Mutating a minibinder against an ABC transporter ATPase

The target is the ATPase component of a Burkholderiales ABC-type transport system, or possibly one domain of it. The site combines a hydrophobic helix-and-loop patch with a rim bearing several arginines.

Target sequence: MKSDAWLQVDALDVVAAAHQPALARNLSFRLQPGQRLGLIGRNGAGKSTLLRQLAGLLPLHGERAAVQLAGQPLSELGPERLAALRTLMPAQPRDRFNLSALALLELSQPEPDGPSAHEALRRVDAWALRDRPVLDLSAGERQRVSLAQALVQGATLLLLDEPVAFQDPGHQSLVGTVLSNLSDRVVVFCAHDVNWVARCATHVLGLGLQQQAQGWFFDTCEAALQAERLHHLYDCRWTQLRDANGLSAWVAL

Starting binder, 64 residues: MSEKEKVKIFKEAYRKLRRYGSSDEEKLDELYEILKDMLKKHGFSDEEVDEIFELLVRIAGIPR

Predicted complex (target, then binder):
Amino acid sequence: MKSDAWLQVDALDVVAAAHQPALARNLSFRLQPGQRLGLIGRNGAGKSTLLRQLAGLLPLHGERAAVQLAGQPLSELGPERLAALRTLMPAQPRDRFNLSALALLELSQPEPDGPSAHEALRRVDAWALRDRPVLDLSAGERQRVSLAQALVQGATLLLLDEPVAFQDPGHQSLVGTVLSNLSDRVVVFCAHDVNWVARCATHVLGLGLQQQAQGWFFDTCEAALQAERLHHLYDCRWTQLRDANGLSAWVAL
Amino acid sequence: MSEKEKVKIFKEAYRKLRRYGSSDEEKLDELYEILKDMLKKHGFSDEEVDEIFELLVRIAGIPR
């Protein structure tokens, strides 16, 4: 099969700022629509940095580093084309102008015929918040509105920085379902809960392997999540518990 | 001014940012002044213009 991946990353060094050492080196992977990549690792391992590099908000580093979106080099995309191909949901929205949630979503829609602001709010259980000023929302409510903002932009690549932050277990499950139903999108997200990642992700990228030359691993979710890898990633021991039906949970010891 | 009217004005500003925005700080500063003039004509304060511009830059995904 030809390598016609929608998101193609080659030889990328993860670097937070000029003149800082690389947090990961020679990163390479491919994603297609319908795939969801979970970024795991300790704070400071480069998860948010990688998301911003893939978004074109930070420079690419590495001697032969290349990132392609829909077969086009990231470095050749102008602002209008880039906005059509990818969106970034930041970990913390920084609202200063106090619009209603619905107005904010309508502003975020590029075209009247694109994804519906009404439907996006319903999908994230935020329809009741539609007329609320965004400065009045709880952190959890605002995060769900941020996910809806990302959905309405219609871009194929969704880069989500902690999309389940501040959510109770029911809303974490809801977000996982929303993301799992995005058959025509490529999702890259980071989250701290290894168990939520295991339920949501198709693939996992571990960052922060300081004792290895490249500092990362990438594989399908099932192959990637192993006790020994999690031990090296988080500097603690892990075990996997299973119930009679084969449902599993990772436990840090 | 109604919120619907605000969104219409903000979308006009957003389309200019999306089409003509640049990582070049000088070019982005020029676009800011154009958008400031447009927004001020609709009655927005200097503080509101700065808040709106920051919001639109983030939605457009322009590096800063």

Binder helices 1 and 3 cover target Phe97, Leu99, Ala103, Leu104 and Leu107, while the binder's tail reaches target Leu57. Every structure and outcome here is a prediction, with no binding measurement behind it. Each candidate mutates the reference, meaning the best binder so far, and is compared with it.

1. Arg18Lys/Leu56Ile/Ala60Val/Pro63Ser changes residues resting on target Glu80, Leu107, Pro79 (lightly) and Leu57, respectively. The set is predicted to be very harmful. Lys18 gains a salt bridge to target Glu111 and Val60 meets target Pro79, but the binder shifts and Ile56 has no stable partner. A β-branched side chain may fit poorly at 56.

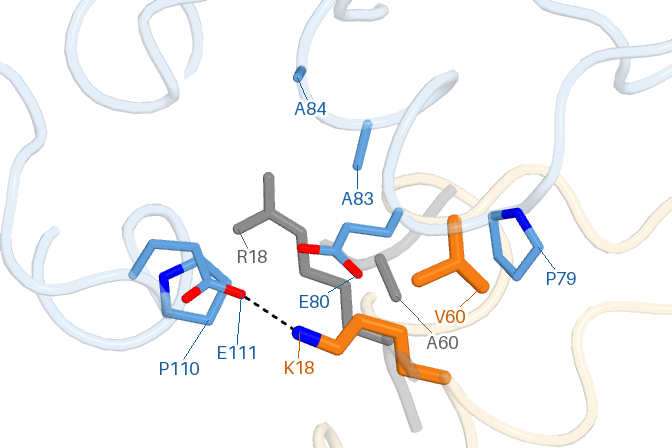
Arg18Lys and Ala60Val near target Pro79, Glu80 and Glu111, with old side chains gray, new ones orange and target residues blue. Each close-up shows one of several predicted models, with close polar atoms joined by dashes; a bond that most other predictions lack is treated as absent in the text.

2. Arg19Lys/Arg58Phe replaces one arginine paired with target Glu80 and another hydrogen-bonded to the backbone of target Arg94. This is predicted to be harmful. Lys19 only grazes its partner, Phe58 lies against target Pro90, and binder Glu54 loses its salt bridge to target Arg96. Phenylalanine's inability to supply that hydrogen bond probably contributes.

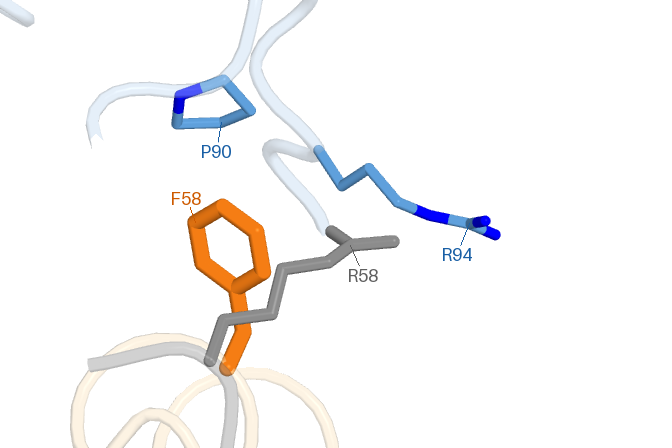
Arg58Phe beside target Pro90 and Arg94.

3. Leu56Arg/Ile59Leu alters two residues lying against target Leu107. The pair is predicted to be very harmful, and the binder cannot be placed reliably. Putting a charge into the hydrophobic patch is a likely cause.

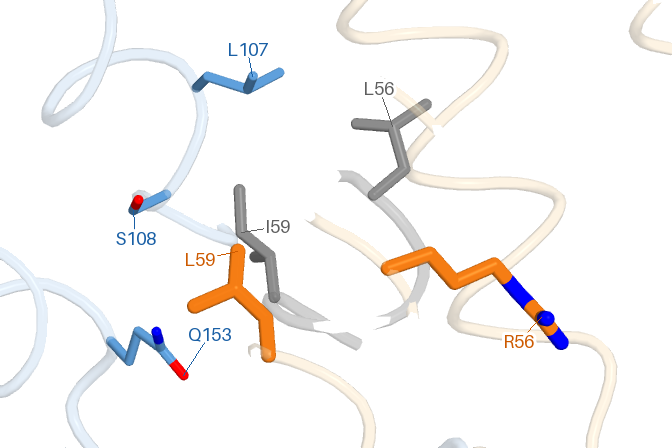
Leu56Arg and Ile59Leu overlaid on the reference pose, near target Leu107 and Ser108.

4. In Glu3Asp/Arg18Tyr, the original glutamate hydrogen-bonds to target Ser100 and the arginine leans on target Glu80. The effect is predicted to be strongly harmful. No dependable binding mode emerges, so contacts cannot tell us which mutation is responsible.

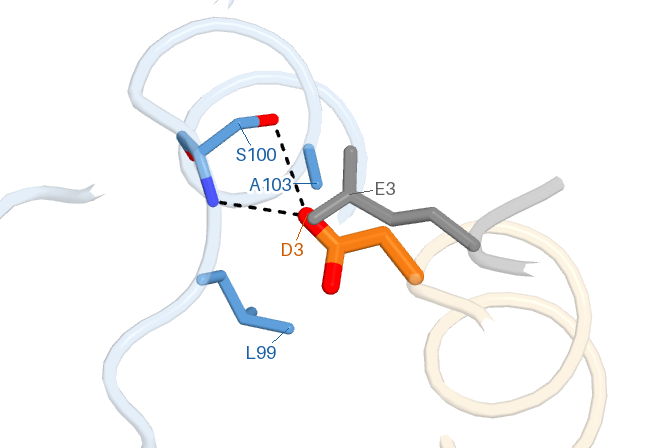
Glu3Asp beside target Leu99, Ser100 and Ala103.

5. Glu3Leu/Arg18Leu/Phe44Leu/Pro63Phe changes contacts with target Ser100, Glu80, Phe97 (a faint one) and Leu57. Together they are predicted to be very harmful, leaving the binder's placement uncertain. Losing the polar side chains at 3 and 18 may remove interactions that orient helix 1.

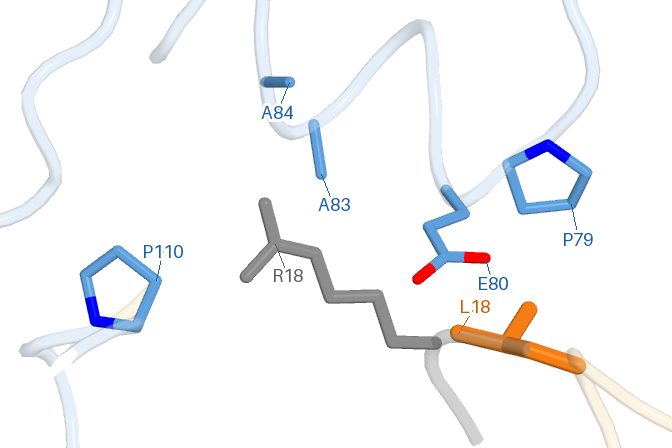
Arg18Leu overlaid on the reference pose, near target Glu80, Ala83 and Pro110.

6. Arg18Phe/Gly21Leu/Arg58Ala/Ile62Trp replaces the arginines touching target Glu80 and Arg94, plus residues brushing target Pro79 and Leu57. The combination is predicted to be severely harmful. There is no convincing complex; lost polar contacts and added bulk are both plausible causes.

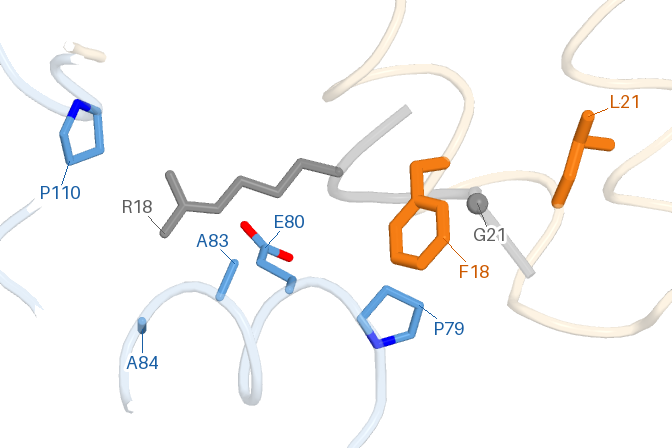
Arg18Phe and Gly21Leu overlaid on the reference pose, near target Pro79 and Glu80.

7. Val7Tyr/Glu54Tyr exchanges a valine against target Ala103 and a glutamate paired with target Arg96. This is predicted to be very harmful, with no trustworthy pose. Tyr7 may crowd the target helix, and Tyr54 cannot form the salt bridge.

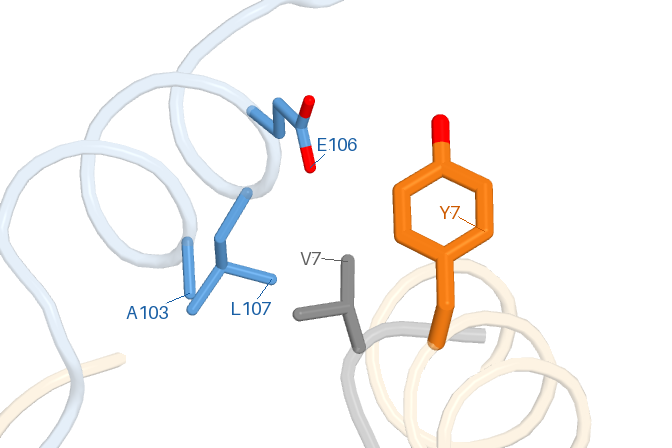
Val7Tyr overlaid on the reference pose, near target Ala103, Glu106 and Leu107.

8. Glu3Met/Arg58Tyr/Ile59Gln/Pro63Tyr changes partners of target Ser100, Arg94, Leu107 and Leu57. The result is predicted to be strongly harmful. Gln59 gains a hydrogen bond to the target Leu107 backbone, but those from binder positions 3, 58 and 61 disappear, and both tyrosines merely skim the surface. The losses probably outweigh the gain.

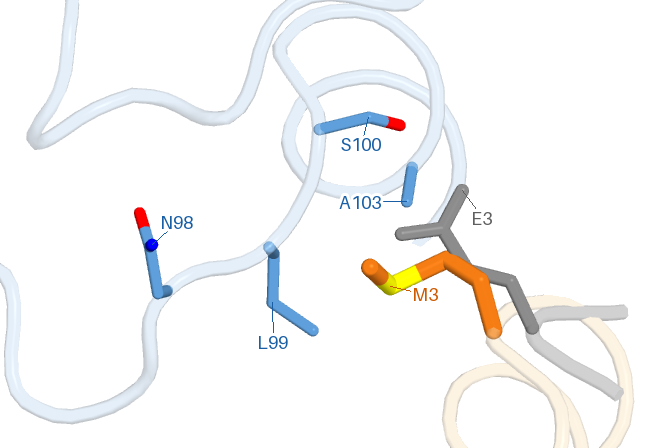
Glu3Met beside target Leu99, Ser100 and Ala103.

9. Leu55Phe/Leu56Val reshapes two leucines on target Leu107, the first also touching target Leu104. The swap is predicted to be very harmful and yields no reliable placement. Both replacements are hydrophobic, which suggests that shape matters here too.

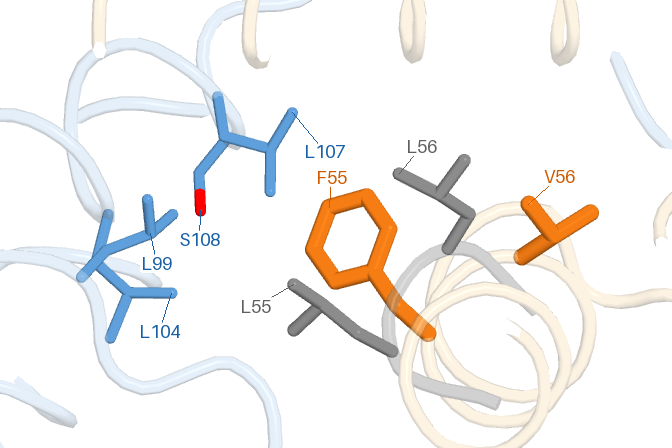
Leu55Phe and Leu56Val beside target Leu104 and Leu107.

10. Ser23Gln/Pro63Glu changes a loop serine with no lasting target contact and the proline on target Leu57. The pair is predicted to be helpful, and this candidate becomes the reference. Both new residues touch target Leu57, and Glu63 forms a salt bridge with target Arg52. Adding a complementary charge while preserving packing probably secures this edge.

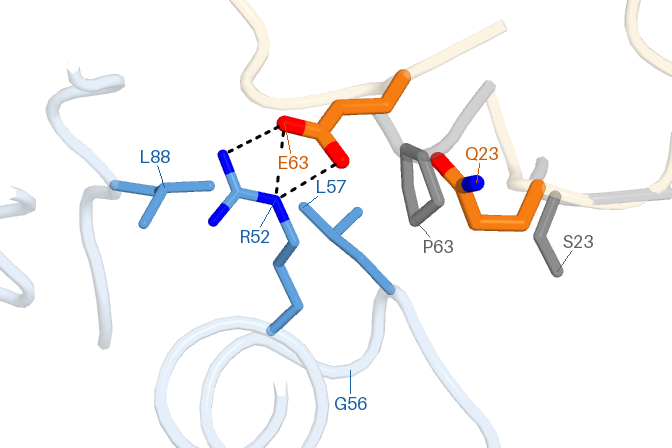
Ser23Gln and Pro63Glu near target Arg52 and Leu57, with the old binder overlaid on the new pose.

11. Arg58Gln/Gly61Ala replaces the arginine bonded to the target Arg94 backbone and a glycine now only brushing target Leu57 and Arg86. These mutations are predicted to be helpful and join the reference. Gln58 keeps the hydrogen bond, Ala61 makes little contact, and binder Glu54 gains a salt bridge to target Arg94. A neutral donor may suit this arginine-rich surface better than another positive charge.

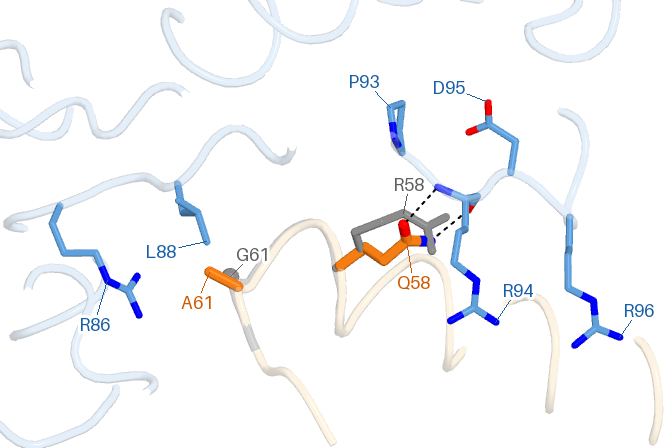
Arg58Gln and Gly61Ala near target Arg86, Leu88 and Arg94.

12. Glu3Asp/Leu56Met alters the hydrogen-bond partner of target Ser100 and a leucine on target Leu107. The change is predicted to be very harmful. Asp3 retains the hydrogen bonds but packs less, Met56 has no settled contact, and binder Glu51 loses its salt bridge to target Arg96. Poorer packing is a plausible explanation.

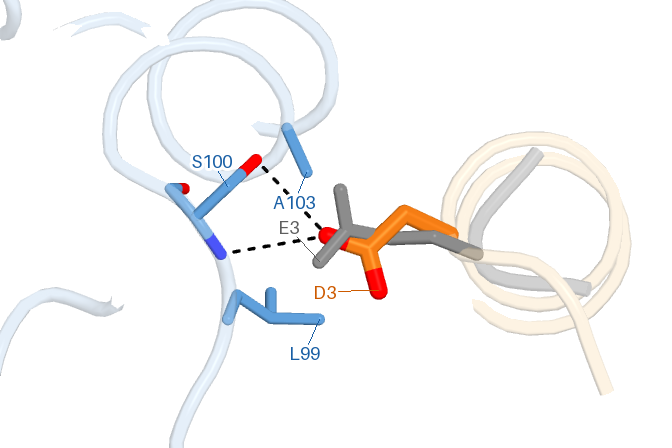
Glu3Asp with target Leu99, Ser100 and Ala103.

13. Arg18Met/Glu51Leu removes an arginine now contacting target Glu80, Ala83 and Pro110, and a glutamate paired with target Arg96. Their replacement is predicted to be severely harmful, and the pose is unresolved. Neither new side chain can hydrogen-bond as the old ones do, which may be the cost.

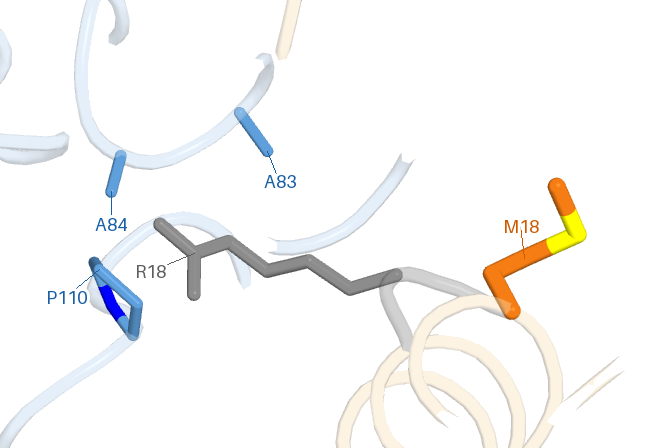
Arg18Met overlaid on the reference pose, near target Ala83, Ala84 and Pro110.

14. Lys11Asp/Gly21Ile/Leu55Phe/Ile59Met changes a lysine bonded to the backbone of target Glu106 and Gln109, a glycine near target Pro79, and two residues on target Leu107. The set is predicted to be very harmful, with no credible docking. Aspartate cannot donate to backbone carbonyls, and Phe55 may be too bulky.

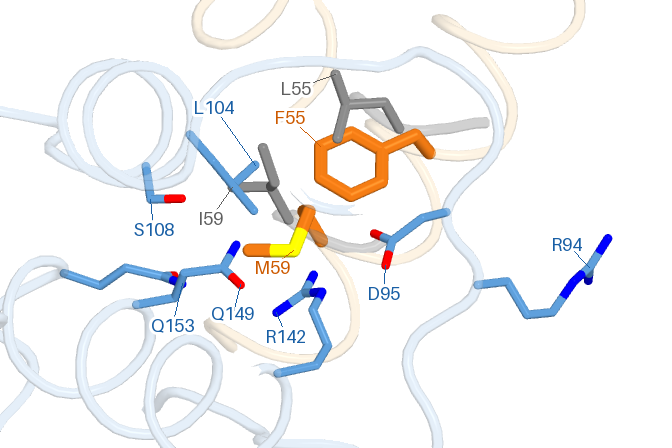
Leu55Phe and Ile59Met overlaid on the reference pose, near target Leu104, Ser108 and Gln153.

15. Gln23Leu/Ala61Asp replaces the glutamine on target Leu57 and an alanine grazing target Leu57, Arg86 and Leu88. This is predicted to be harmful. Asp61 gains a salt bridge to target Arg86 and a hydrogen bond to the target Leu88 backbone, but Leu23 disengages, and binder Arg18 and Glu63 lose some packing. The new bonds may not repay those losses and the desolvation of aspartate.

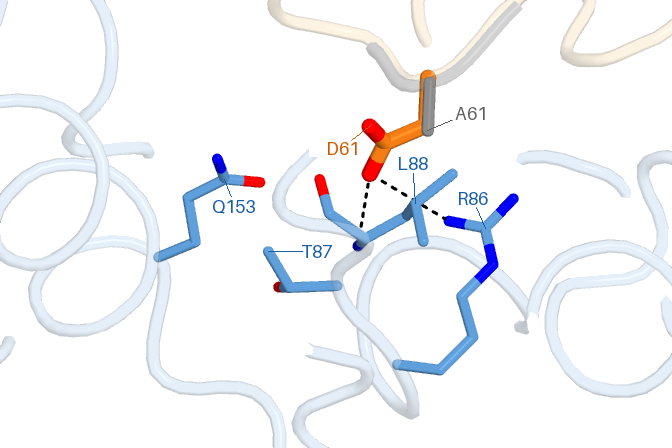
Ala61Asp beside target Arg86 and Leu88.

16. Glu3Asp/Phe10Pro/Tyr14Val/Glu51Val changes partners of target Ser100, the Phe97/Leu99/Leu107 patch, Gln153 (marginally) and Arg96. The combination is predicted to be strongly harmful. No clear binding mode remains, and proline probably disrupts helix 1, although its effect is not isolated.

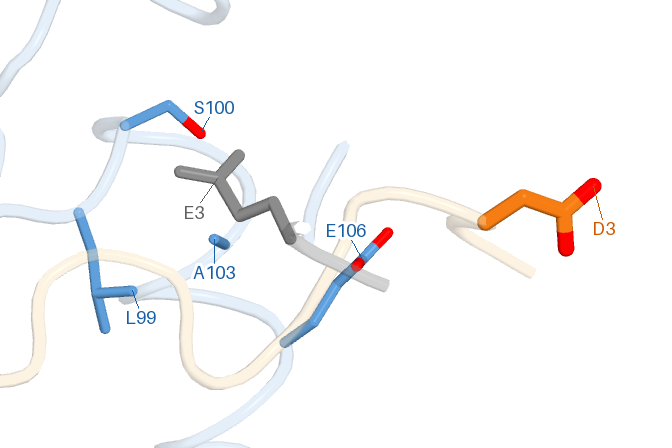
Glu3Asp overlaid on the reference pose, near target Ser100 and Ala103.

17. In Phe10Met/Lys16Ile/Arg19Lys/Ala60Asn, the phenylalanine covers target Phe97, Leu99 and Leu107, the lysine has no regular partner, the arginine pairs with target Glu80, and the alanine brushes target Arg86. The set is predicted to be helpful and is carried forward. Met10 still touches target Phe97 and Leu107, Lys19 packs without a salt bridge, and Ile16 and Asn60 make little or no contact. Binder Leu55, Gln58 and Ile59 gain contacts with target Leu104, Pro93 and Gln153, respectively. Helix 3 may therefore seat better, though no single mutation can be credited.

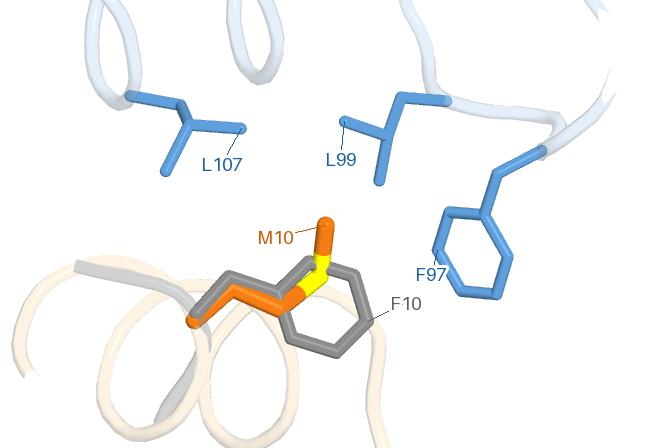
Phe10Met beside target Phe97, Leu99 and Leu107.

18. Arg18Phe/Lys19Tyr/Tyr20His/Gly21Phe rewrites a stretch touching target Ala83, Pro110, Glu80 and, faintly, Pro79. It is predicted to be very harmful, and the binder's position becomes uncertain. Phe18 cannot reproduce arginine's hydrogen bond to the target Ala83 backbone, and the added rings may crowd this edge.

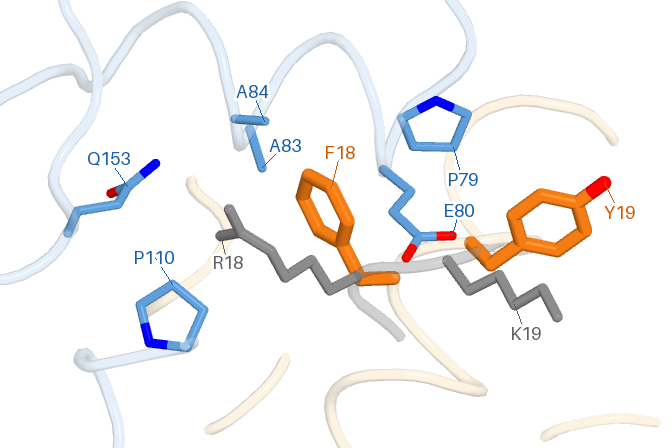
Arg18Phe and Lys19Tyr near target Glu80, Ala83 and Pro110.

The best design is candidate 17, which carries Phe10Met/Lys16Ile/Arg19Lys/Ser23Gln/Arg58Gln/Ala60Asn/Gly61Ala/Pro63Glu. It is predicted to be far better than the start, and its interface is modelled with confidence.

Final sequence: MSEKEKVKIMKEAYRILRKYGSQDEEKLDELYEILKDMLKKHGFSDEEVDEIFELLVQINAIER

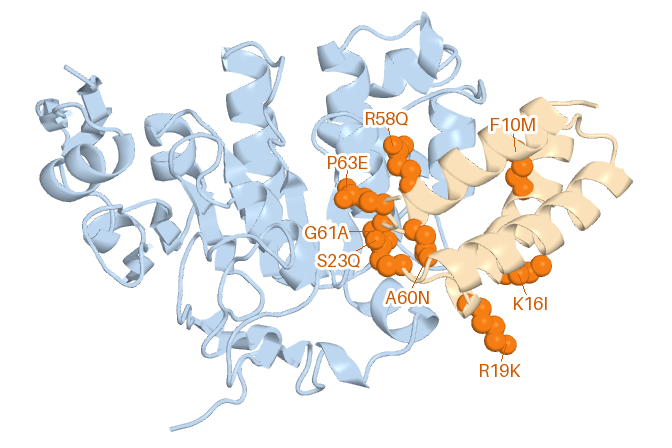
The final complex, with the target pale blue, the binder pale orange and side chains that differ from the start as orange spheres.

The predictions favor a closely fitted hydrophobic center, with binder Val7, Met10, Ile52, Leu55, Leu56 and Ile59 covering the patch around target Phe97 and Leu107. Around it they favor polar side chains that hydrogen-bond to the target backbone: binder Glu3 to target Ser100, Lys11 to target Glu106 and Gln109, Arg18 to target Ala83, and a neutral Gln58 to target Arg94. At the rim, binder Glu51 and Glu54 complement target Arg96, Glu63 complements target Arg52, and Gln23 rests on target Leu57.

They argue against replacing binder Glu3, Arg18, Leu55 or Leu56, adding aromatic bulk at the rim, or putting charge into the center, although these changes only appear alongside others. A new salt bridge is no guarantee of a better prediction when existing packing is lost with it.